The target is 4-coumarate--CoA ligase from flowering plants (Mesangiospermae), possibly just one domain of it.

Target sequence: FVVDRLKELIKYKAYQQVAPVELELILQSLPEIFDAAVMPYPHEEAGEIPMALVVRQPGSKITEAQIMEHVAKQVAPYKKVRKVLFIDSIPRSPAGKILRRQLSSHLSRL

Starting nanobody, numbered sequentially rather than by an antibody scheme: QVQLQESGGGLVQAGGSLRLSCAASGNIVSIFNMGWYRQAPGKEREFVAAILSYGIINYADSVKGRFTISRDNAKNTVYLQMNSLKPEDTAVYYCASNYNGYWGQGTQVTVSS

In silico complex, binder last:
Amino acid sequence: FVVDRLKELIKYKAYQQVAPVELELILQSLPEIFDAAVMPYPHEEAGEIPMALVVRQPGSKITEAQIMEHVAKQVAPYKKVRKVLFIDSIPRSPAGKILRRQLSSHLSRL
Amino acid sequence: QVQLQESGGGLVQAGGSLRLSCAASGNIVSIFNMGWYRQAPGKEREFVAAILSYGIINYADSVKGRFTISRDNAKNTVYLQMNSLKPEDTAVYYCASNYNGYWGQGTQVTVSS
């Protein structure tokens, strides 16, 4: 097991776990998406839900609904992306790792 | 600081071919998503082709079957092979990466009828 991946898990309804990387790969299979990150988002009933942060290709008109449907066709219901935000860039280390603390801090300021 | 440098643009007759290169100053081509974009005068910048770090390749509908994106990780370089060129392909072509949003300076492609 990879301990760092366990820390990144999204805990839907306390006992169902969602790996952000699985959803990030599905999102990036869309030609309209240049980059994607998935993070937990607070939810009254579920505790946490998957939120996608999406960098669209220039000129793309892809909508939140189209993105959510693309993911929903490929995953179990508890893994569905339930919120989408469009952003300009996702901070990454030189080795390609999403800098999730930096991304969370950036979103707090918005 | 990573720099992207495009080359290989020029003037070509319709139906001809060009190969664009994008050389990166850092070791990023194998790690990050790389893409080609273009901007014609008076138009918005548009997506042309991308090669993702996971190996997925995407094309805009307008270039499918005519353009091929590839990379050489050892040379830290991304290529765009452009065949069957049309006057509407005339634009400045930019290379970009999802690492820090870096863009190249662009290379002009002009397709004459």
């Amino acid at each position: 097991f990879v301990v760092d991946r366990l820390k990144e898990l999204i805990k839907y309804k306390a006992y169902q776990q969602v790996a952000p990387v699985e959803l990030e790969l599905i999102l990036q299979s869309l030609p309209e998406i240049f980059d994607a990150a998935v993070m937990p988002y607070p939810h009254e009933e579920a505790g946490e839900i998957p939120m996608a942060l999406v960098v669209r290709q220039p000129g793309s008109k892809i909508t939140e609904a189209q993105i959510m449907e693309h993911v929903a066709k490929q995953v179990a219901p508890y893994k569905k992306v339930r919120k989408v935000l469009f952003i300009d860039s996702i901070p990454r280390s030189p080795a390609g790792k999403i800098l999730r603390r930096q991304l969370s801090s950036h979103l707090s300021r918005l | 600081q990573v720099q992207l440098q495009e080359s290989g643009g020029g003037l070509v007759q319709a139906g001809g071919s060009l190969r664009l290169s994008c050389a990166a100053s850092g070791n990023i081509v194998s790690i990050f998503n790389m893409g080609w974009y273009r901007q014609a005068p008076g138009k918005e910048r548009e997506f042309v082709a991308a090669i993702l770090s996971y190996g997925i390749i995407n094309y805009a509908d307008s270039v499918k079957g005519r353009f091929t994106i590839s990379r050489d990780n050892a040379k830290n370089t991304v290529y765009l092979q452009m065949n069957s060129l049309k006057p509407e392909d005339t634009a400045v072509y930019y290379c970009a990466s999802n690492y820090n949003g870096y863009w190249g300076q662009g290379t002009q492609v002009t397709v004459s009828s």

All structures and binding effects described here are predicted by computer, not measured in a laboratory.

Should we worry that L to Y at position 52 might wreck binding? This CDR2 leucine rests against the target's Q28. No, binding is predicted to improve. The tyrosine keeps that contact, reaches target F34 and hydrogen bonds to the backbone of target I33, while the binder's Y54 also settles against Q28. A ring tipped with a hydroxyl probably suits a patch offering both oily surface and exposed backbone. This mutant becomes the working design.

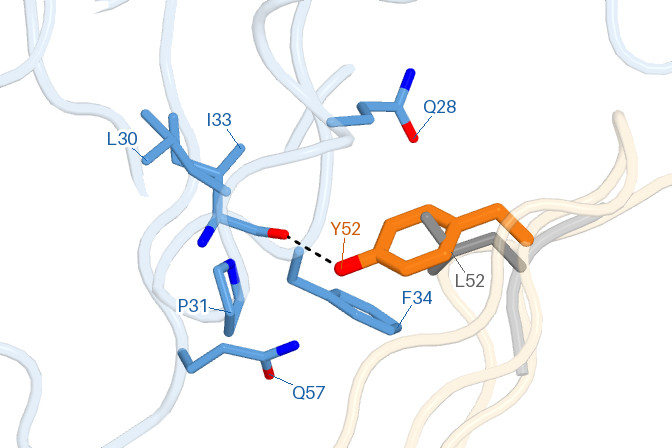
L to Y at position 52 near target Q28, I33 and F34, with the old side chain gray, the new one orange and target residues blue. Here and below, any dashes link polar atoms that lie close in one sampled model; the discussion ignores those that don't recur across predictions.

Suppose we swap in I to T at position 28 and F to H at position 32, both in CDR1. Is that an upgrade? I28 has no steady partner, while F32 lies against the target's R92, P94 and G96. No, it is a large predicted downgrade, with no reliable placement on the target. Losing phenylalanine's oily contact may hurt, but the mutations cannot be separated, and neither is kept.

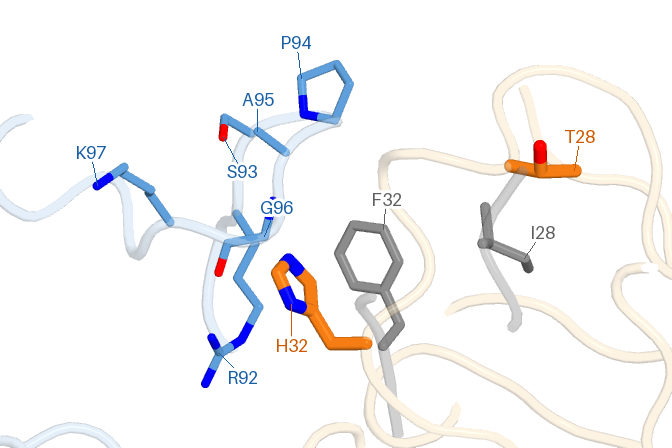
The mutations at 28 and 32 beside the target loop from R92 to K97.

Is binding worse if that same pair comes with N to W at position 58? N58, in CDR2, touches target P31 and hydrogen bonds to the backbone of target Q28. Yes, it is predicted to be far worse than in the working design, and the binding arrangement is again uncertain. Since the pair already fares badly, this says little about tryptophan.

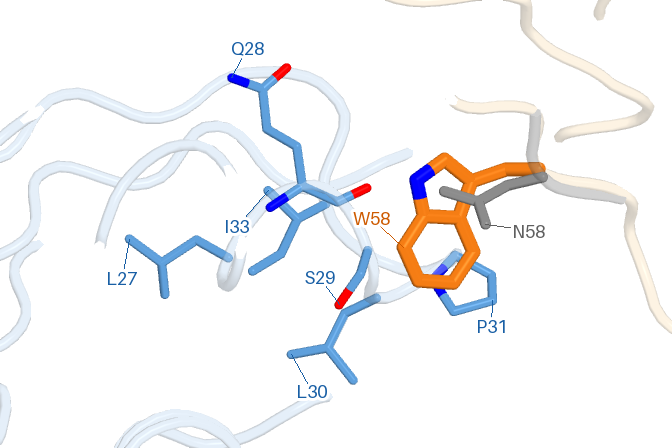
N to W at position 58 beside target Q28, S29, L30 and P31.

Might I to G at position 31, together with F to H at position 32, damage binding? I31 leans on target A95, and F32 on the surrounding loop. No, the prediction is for better binding. G31 only grazes target A95 and G96, but H32 stays against R92 and G96 and hydrogen bonds to the backbone of S93, P94 and G96. The binder's Y99 gains target R92 and S93, though Y54 lets go of Q28. Glycine may give the polar histidine ring the room or flexibility to reach that backbone. Both mutations join the working design.

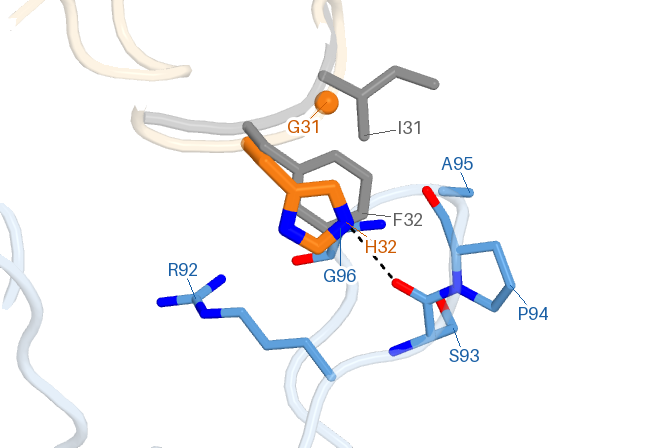
The mutations at 31 and 32 against target R92 through G96.

Would Y to F at position 54, N to L at position 98 and Y to I at position 99 be an upgrade? Y54 touches target L25. In CDR3, N98 meets target F34 and hydrogen bonds to D35, while Y99 covers target R92, S93 and P94. No, modelled binding falls sharply, and the binder finds no dependable position. All three mutations remove polar groups, and leucine's inability to hydrogen bond with D35 is one plausible cause. The working design stands.

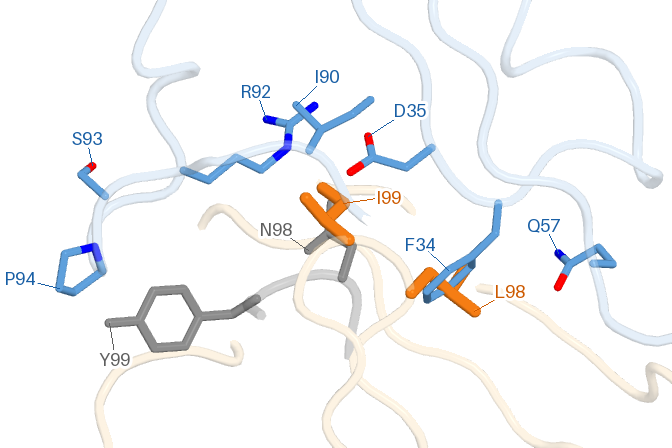
The mutations at 98 and 99 near target F34, D35 and R92 through P94.

Is a mutant with N to H at position 33 and Y to F at position 52 the weaker binder? N33 sits against target F34 and hydrogen bonds to its backbone and to target Q28. Y52 touches both residues and hydrogen bonds to the I33 backbone and, in the working design, Q57. Yes, it is predicted to be much weaker, with no trustworthy complex. Phenylalanine lacks the hydroxyl and histidine is bulkier than asparagine, so either could upset this polar network.

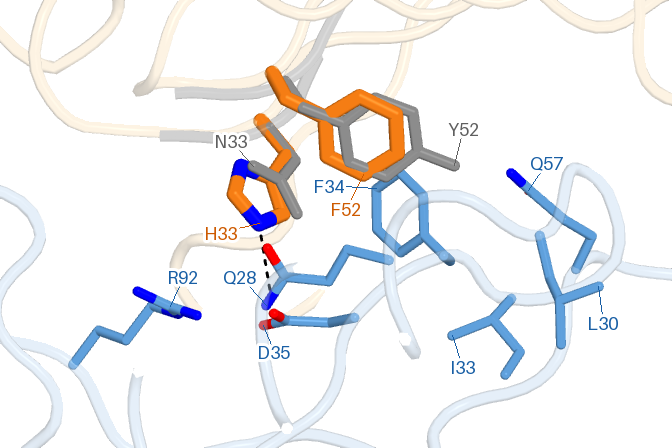
The mutations at 33 and 52 near target Q28, I33, F34 and Q57.

Is there reason to fear G to L at position 31, H to F at position 32 and N to R at position 33? G31 skims target A95 and G96, H32 bonds to that loop's backbone, and N33 links target Q28 and F34. Yes, predicted binding drops steeply and the docking becomes unclear. The starting design accommodates F32 beside a bulky residue 31, so suspicion leans toward the long, charged arginine, though it is not tested alone.

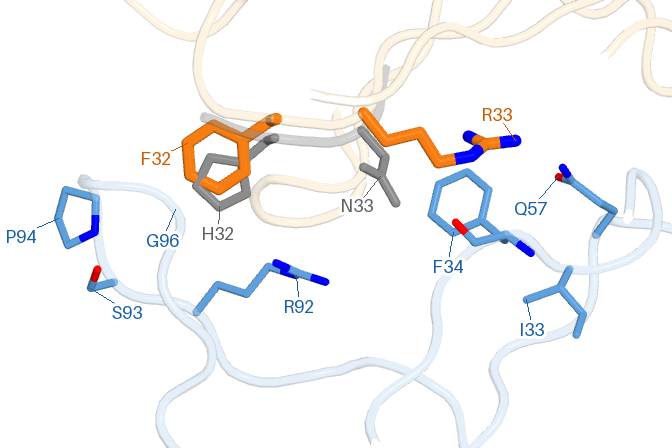
The mutations at 32 and 33 near target F34 and the loop from R92 to G96.

Suppose we combine I to T at position 28, N to W at position 58 and N to H at position 100. Does binding gain? I28 now brushes target P94, N58 touches target P31, and N100 has no steady contact. Yes, this is a predicted upgrade. W58 spreads over target S29, L30 and P31, T28 makes a backbone-to-backbone hydrogen bond with P94, and H100 lightly meets target S89. The binder's N27 and H32 settle against P94, and Y54 regains Q28. H32 gives up R92 and its hydrogen bonds to P94 and G96.

The broad tryptophan ring plausibly helps, but credit cannot be divided. T28 and W58 fared badly alongside I31, so their surroundings seem to matter. All three mutations enter the working design.

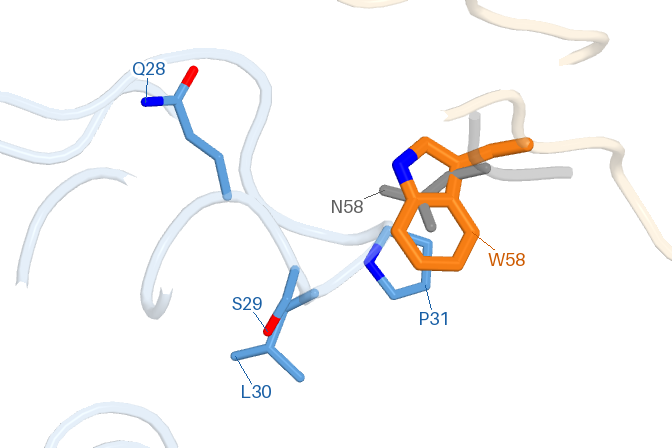
N to W at position 58 beside target Q28, S29, L30 and P31.

Do N to P at position 33, G to K at position 35 and Y to W at position 54 make a worse binder? N33 bonds to target Q28 and F34, G35 just reaches F34, and Y54 rests on target L25 and Q28. Yes, far worse in the prediction, which settles on no clear arrangement. Proline cannot reproduce asparagine's side-chain hydrogen bonds, and the two larger residues may crowd the interface.

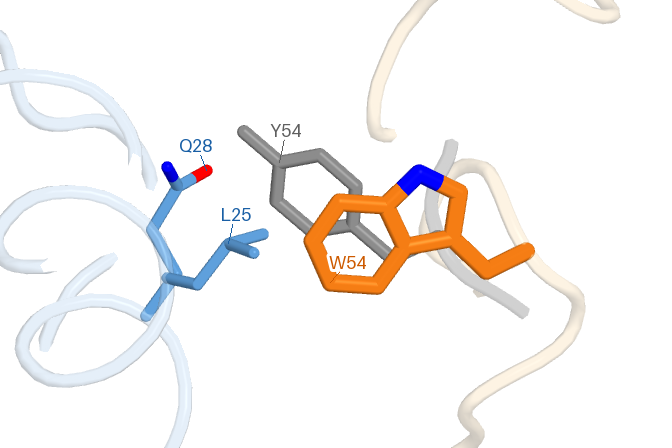
Y to W at position 54 beside target L25 and Q28.

Could Y to M at position 52 spoil binding by itself? The tyrosine lies against target Q28 and F34 and bonds to I33 and Q57. Yes, binding is predicted to suffer badly, and the complex can no longer be placed reliably. Methionine, like the original leucine, has neither ring nor hydroxyl, which likely explains why both trail tyrosine. Y52 stays.

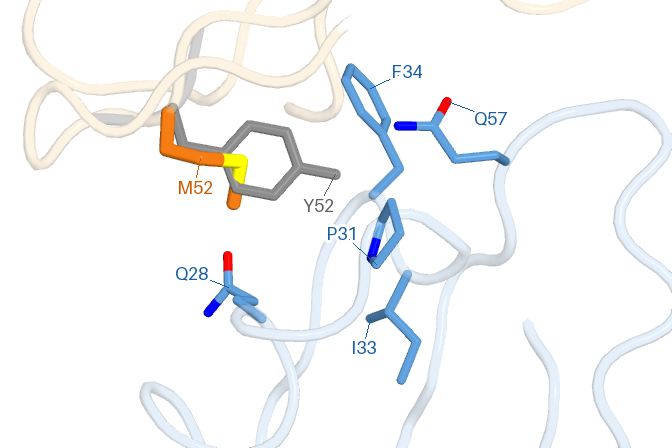
Y to M at position 52 near target Q28, I33, F34 and Q57.

Would swapping in H to L at position 32 and N to H at position 98 improve matters? H32 bonds to the backbone of target S93 and lies along P94, A95 and G96, while N98 engages target F34 and D35. No, it is a major computed downgrade, leaving the binder's position in doubt. Leucine's side chain cannot hydrogen bond, and histidine may fit poorly where the smaller asparagine meets D35.

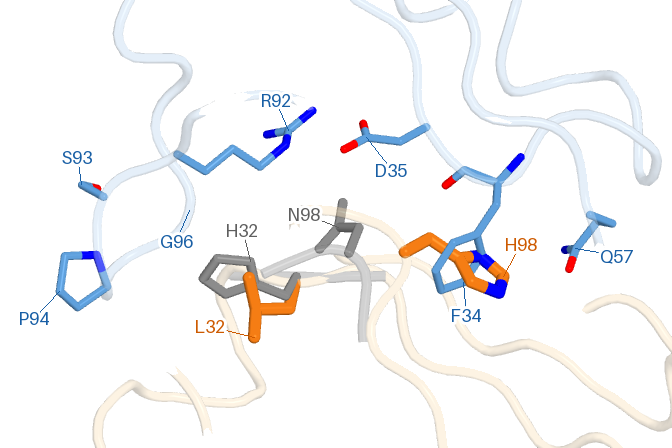
The mutations at 32 and 98 near target F34, D35, S93 and P94.

Is binding worse with G to I at position 31, Y to L at position 52 and W to N at position 58? G31 grazes target A95 and G96, Y52 occupies the patch around target F34, and W58 covers target S29 through P31. Yes, it is predicted to be far worse, without a convincing fit. These are all starting residues, yet they do poorly in this setting. Two aromatic contacts are removed, and I31 again accompanies T28 and H32, a combination that may be incompatible.

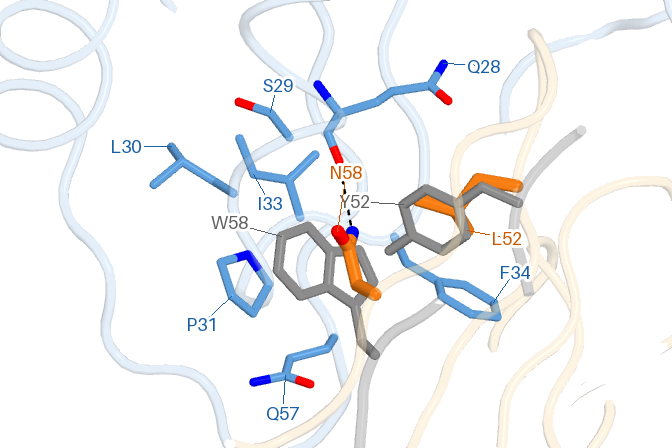
The mutations at 52 and 58 near target Q28 through P31, I33 and F34.

Should H to M at position 32, S to V at position 97 and Y to L at position 99 concern us? H32 and Y99 both hold the target loop around S93 and P94, and S97 has only a glancing contact with target F34. Yes, expected binding is much poorer, with no well-defined complex. Replacing both polar rings with oily chains may release that loop, although valine could contribute too.

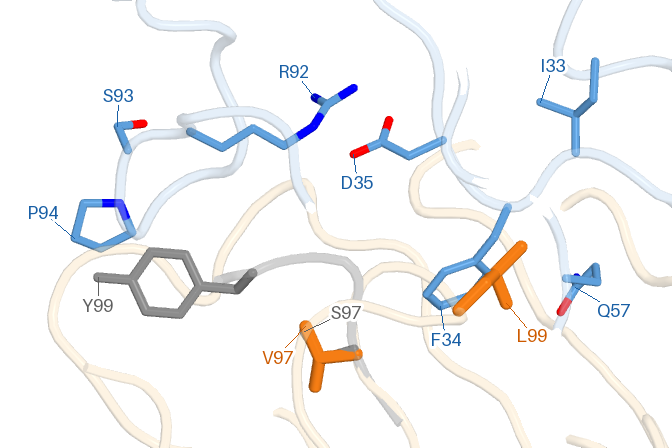
The mutations at 97 and 99 near target F34, D35 and R92 through P94.

Suppose we try S to K at position 30, where the serine has no steady target contact. Is that an upgrade? No, the prediction is more of a wash. Lysine finds no lasting partner either, so its charge probably has little to act on. The working design keeps serine.

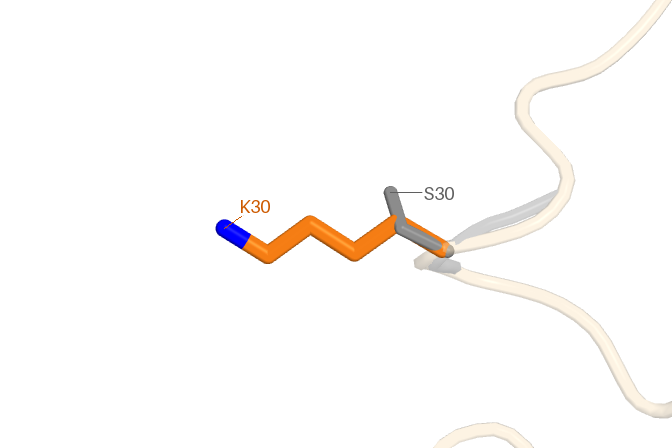
S to K at position 30, with no target residue close enough to be drawn.

Does binding weaken with N to M at position 27, G to N at position 31 and N to Y at position 33? N27 touches target P94, G31 skims A95 and G96, and N33 bonds to target Q28 and F34. Yes, it is predicted to weaken greatly, and no placement is credible. Tyrosine may be too large for the asparagine's niche, but the other mutations could share the blame.

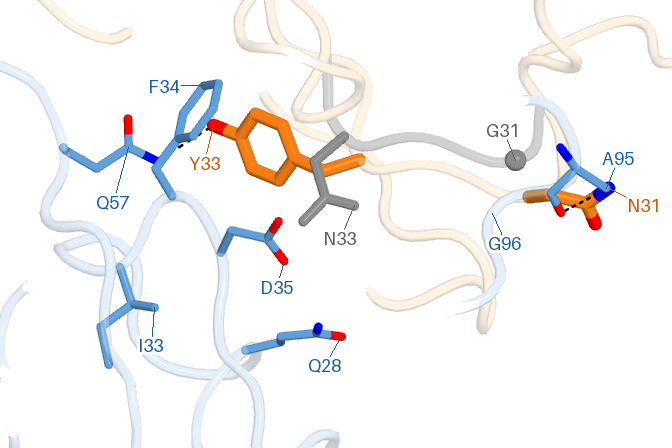
The mutations at 31 and 33 near target Q28, F34, A95 and G96.

Is N to V at position 33 alone a danger to binding? The asparagine hydrogen bonds to target Q28 and the F34 backbone. Yes, modelled binding worsens severely, and the binder loses its well-defined seat. Valine is similar in size but branched and nonpolar, which suggests that compactness is not enough and that the amide's hydrogen bonds matter. N33 stays.

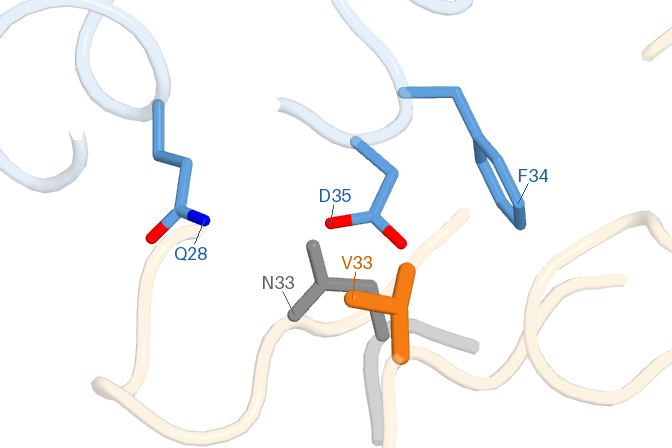
N to V at position 33 beside target Q28, F34 and D35.

Would N to I at position 27 with N to R at position 98 be a step up? N27 rests against target P94, and N98 touches target F34 while bonding to D35. No, it is a long predicted step down, with the docking unresolved. Arginine could in principle pair with the acidic D35, but it may be too long for this spot. The isoleucine's part is unknown.

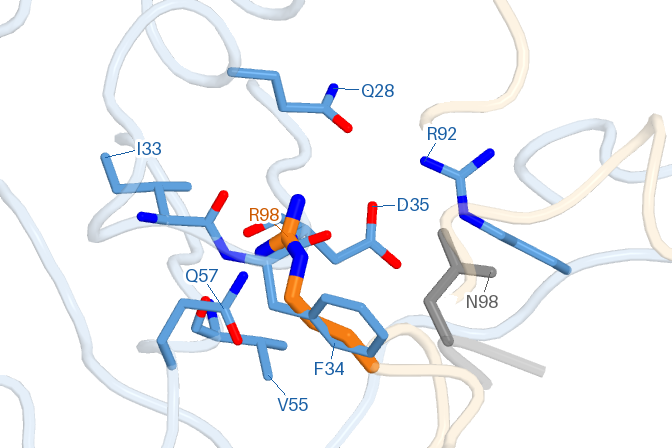
N to R at position 98 near target F34, D35 and Q57.

Is a mutant with H to Y at position 32, G to D at position 35 and I to L at position 56 worse than the working design? H32 follows target S93 through G96, while G35 and I56 only brush target F34 and Q28, respectively. Yes, predicted binding is far worse, and the complex is uncertain. Tyrosine may overshoot histidine's backbone partner, or aspartate may bury a charge near F34. None of the three is kept.

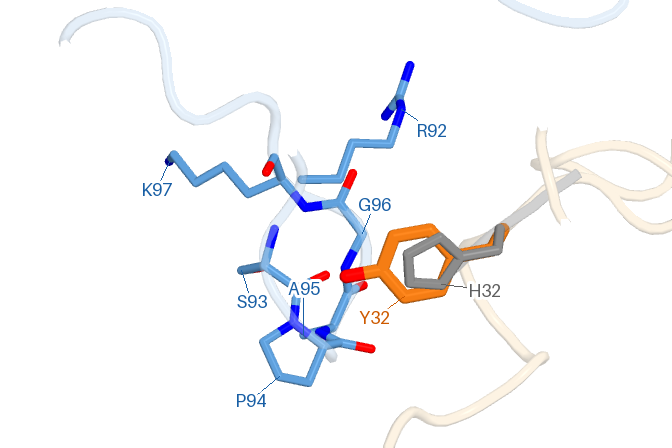
H to Y at position 32 beside the target loop from R92 to K97.

The best design overall is therefore the working design, carrying T28, G31, H32, Y52, W58 and H100. It is predicted to bind far better than the starting nanobody, with a confidently modelled interface.

Final sequence: QVQLQESGGGLVQAGGSLRLSCAASGNTVSGHNMGWYRQAPGKEREFVAAIYSYGIIWYADSVKGRFTISRDNAKNTVYLQMNSLKPEDTAVYYCASNYHGYWGQGTQVTVSS

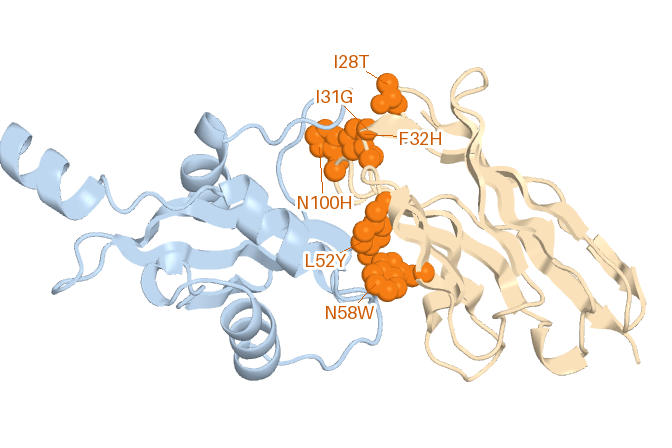
The final complex, with the target pale blue, the binder pale orange and side chains that differ from the start as orange spheres.

What the predictions favor against this target is aromatic contact combined with well-placed hydrogen bonds, often to backbone. The clearest preferences, each supported by single mutations, are the binder's N33 and Y52, which supply a compact amide and a hydroxyl-bearing ring to the patch around target Q28, I33 and F34. Nearby, N98 offers another small amide to target D35, W58 lays a broad ring over S29 through P31, and Y54 covers L25 and Q28. Framework residues Y37, F47 and W103, never varied, meet target Q57 and P58.

For the target loop from R92 to G96, the predictions favor the polar rings of H32 and Y99, with glycine at binder position 31 and with N27 and T28 against P94. These preferences, like those at 54, 58 and 98, rest on combined mutations and are less certain.

The predictions argue against replacing the hydrogen-bonding residues at binder positions 33 and 52 with oily ones and, more tentatively, against enlarging 33 or 98, putting a charge at 35, or giving 31 a side chain beside H32. Adding a positive charge at position 30, away from the target, brings no predicted benefit.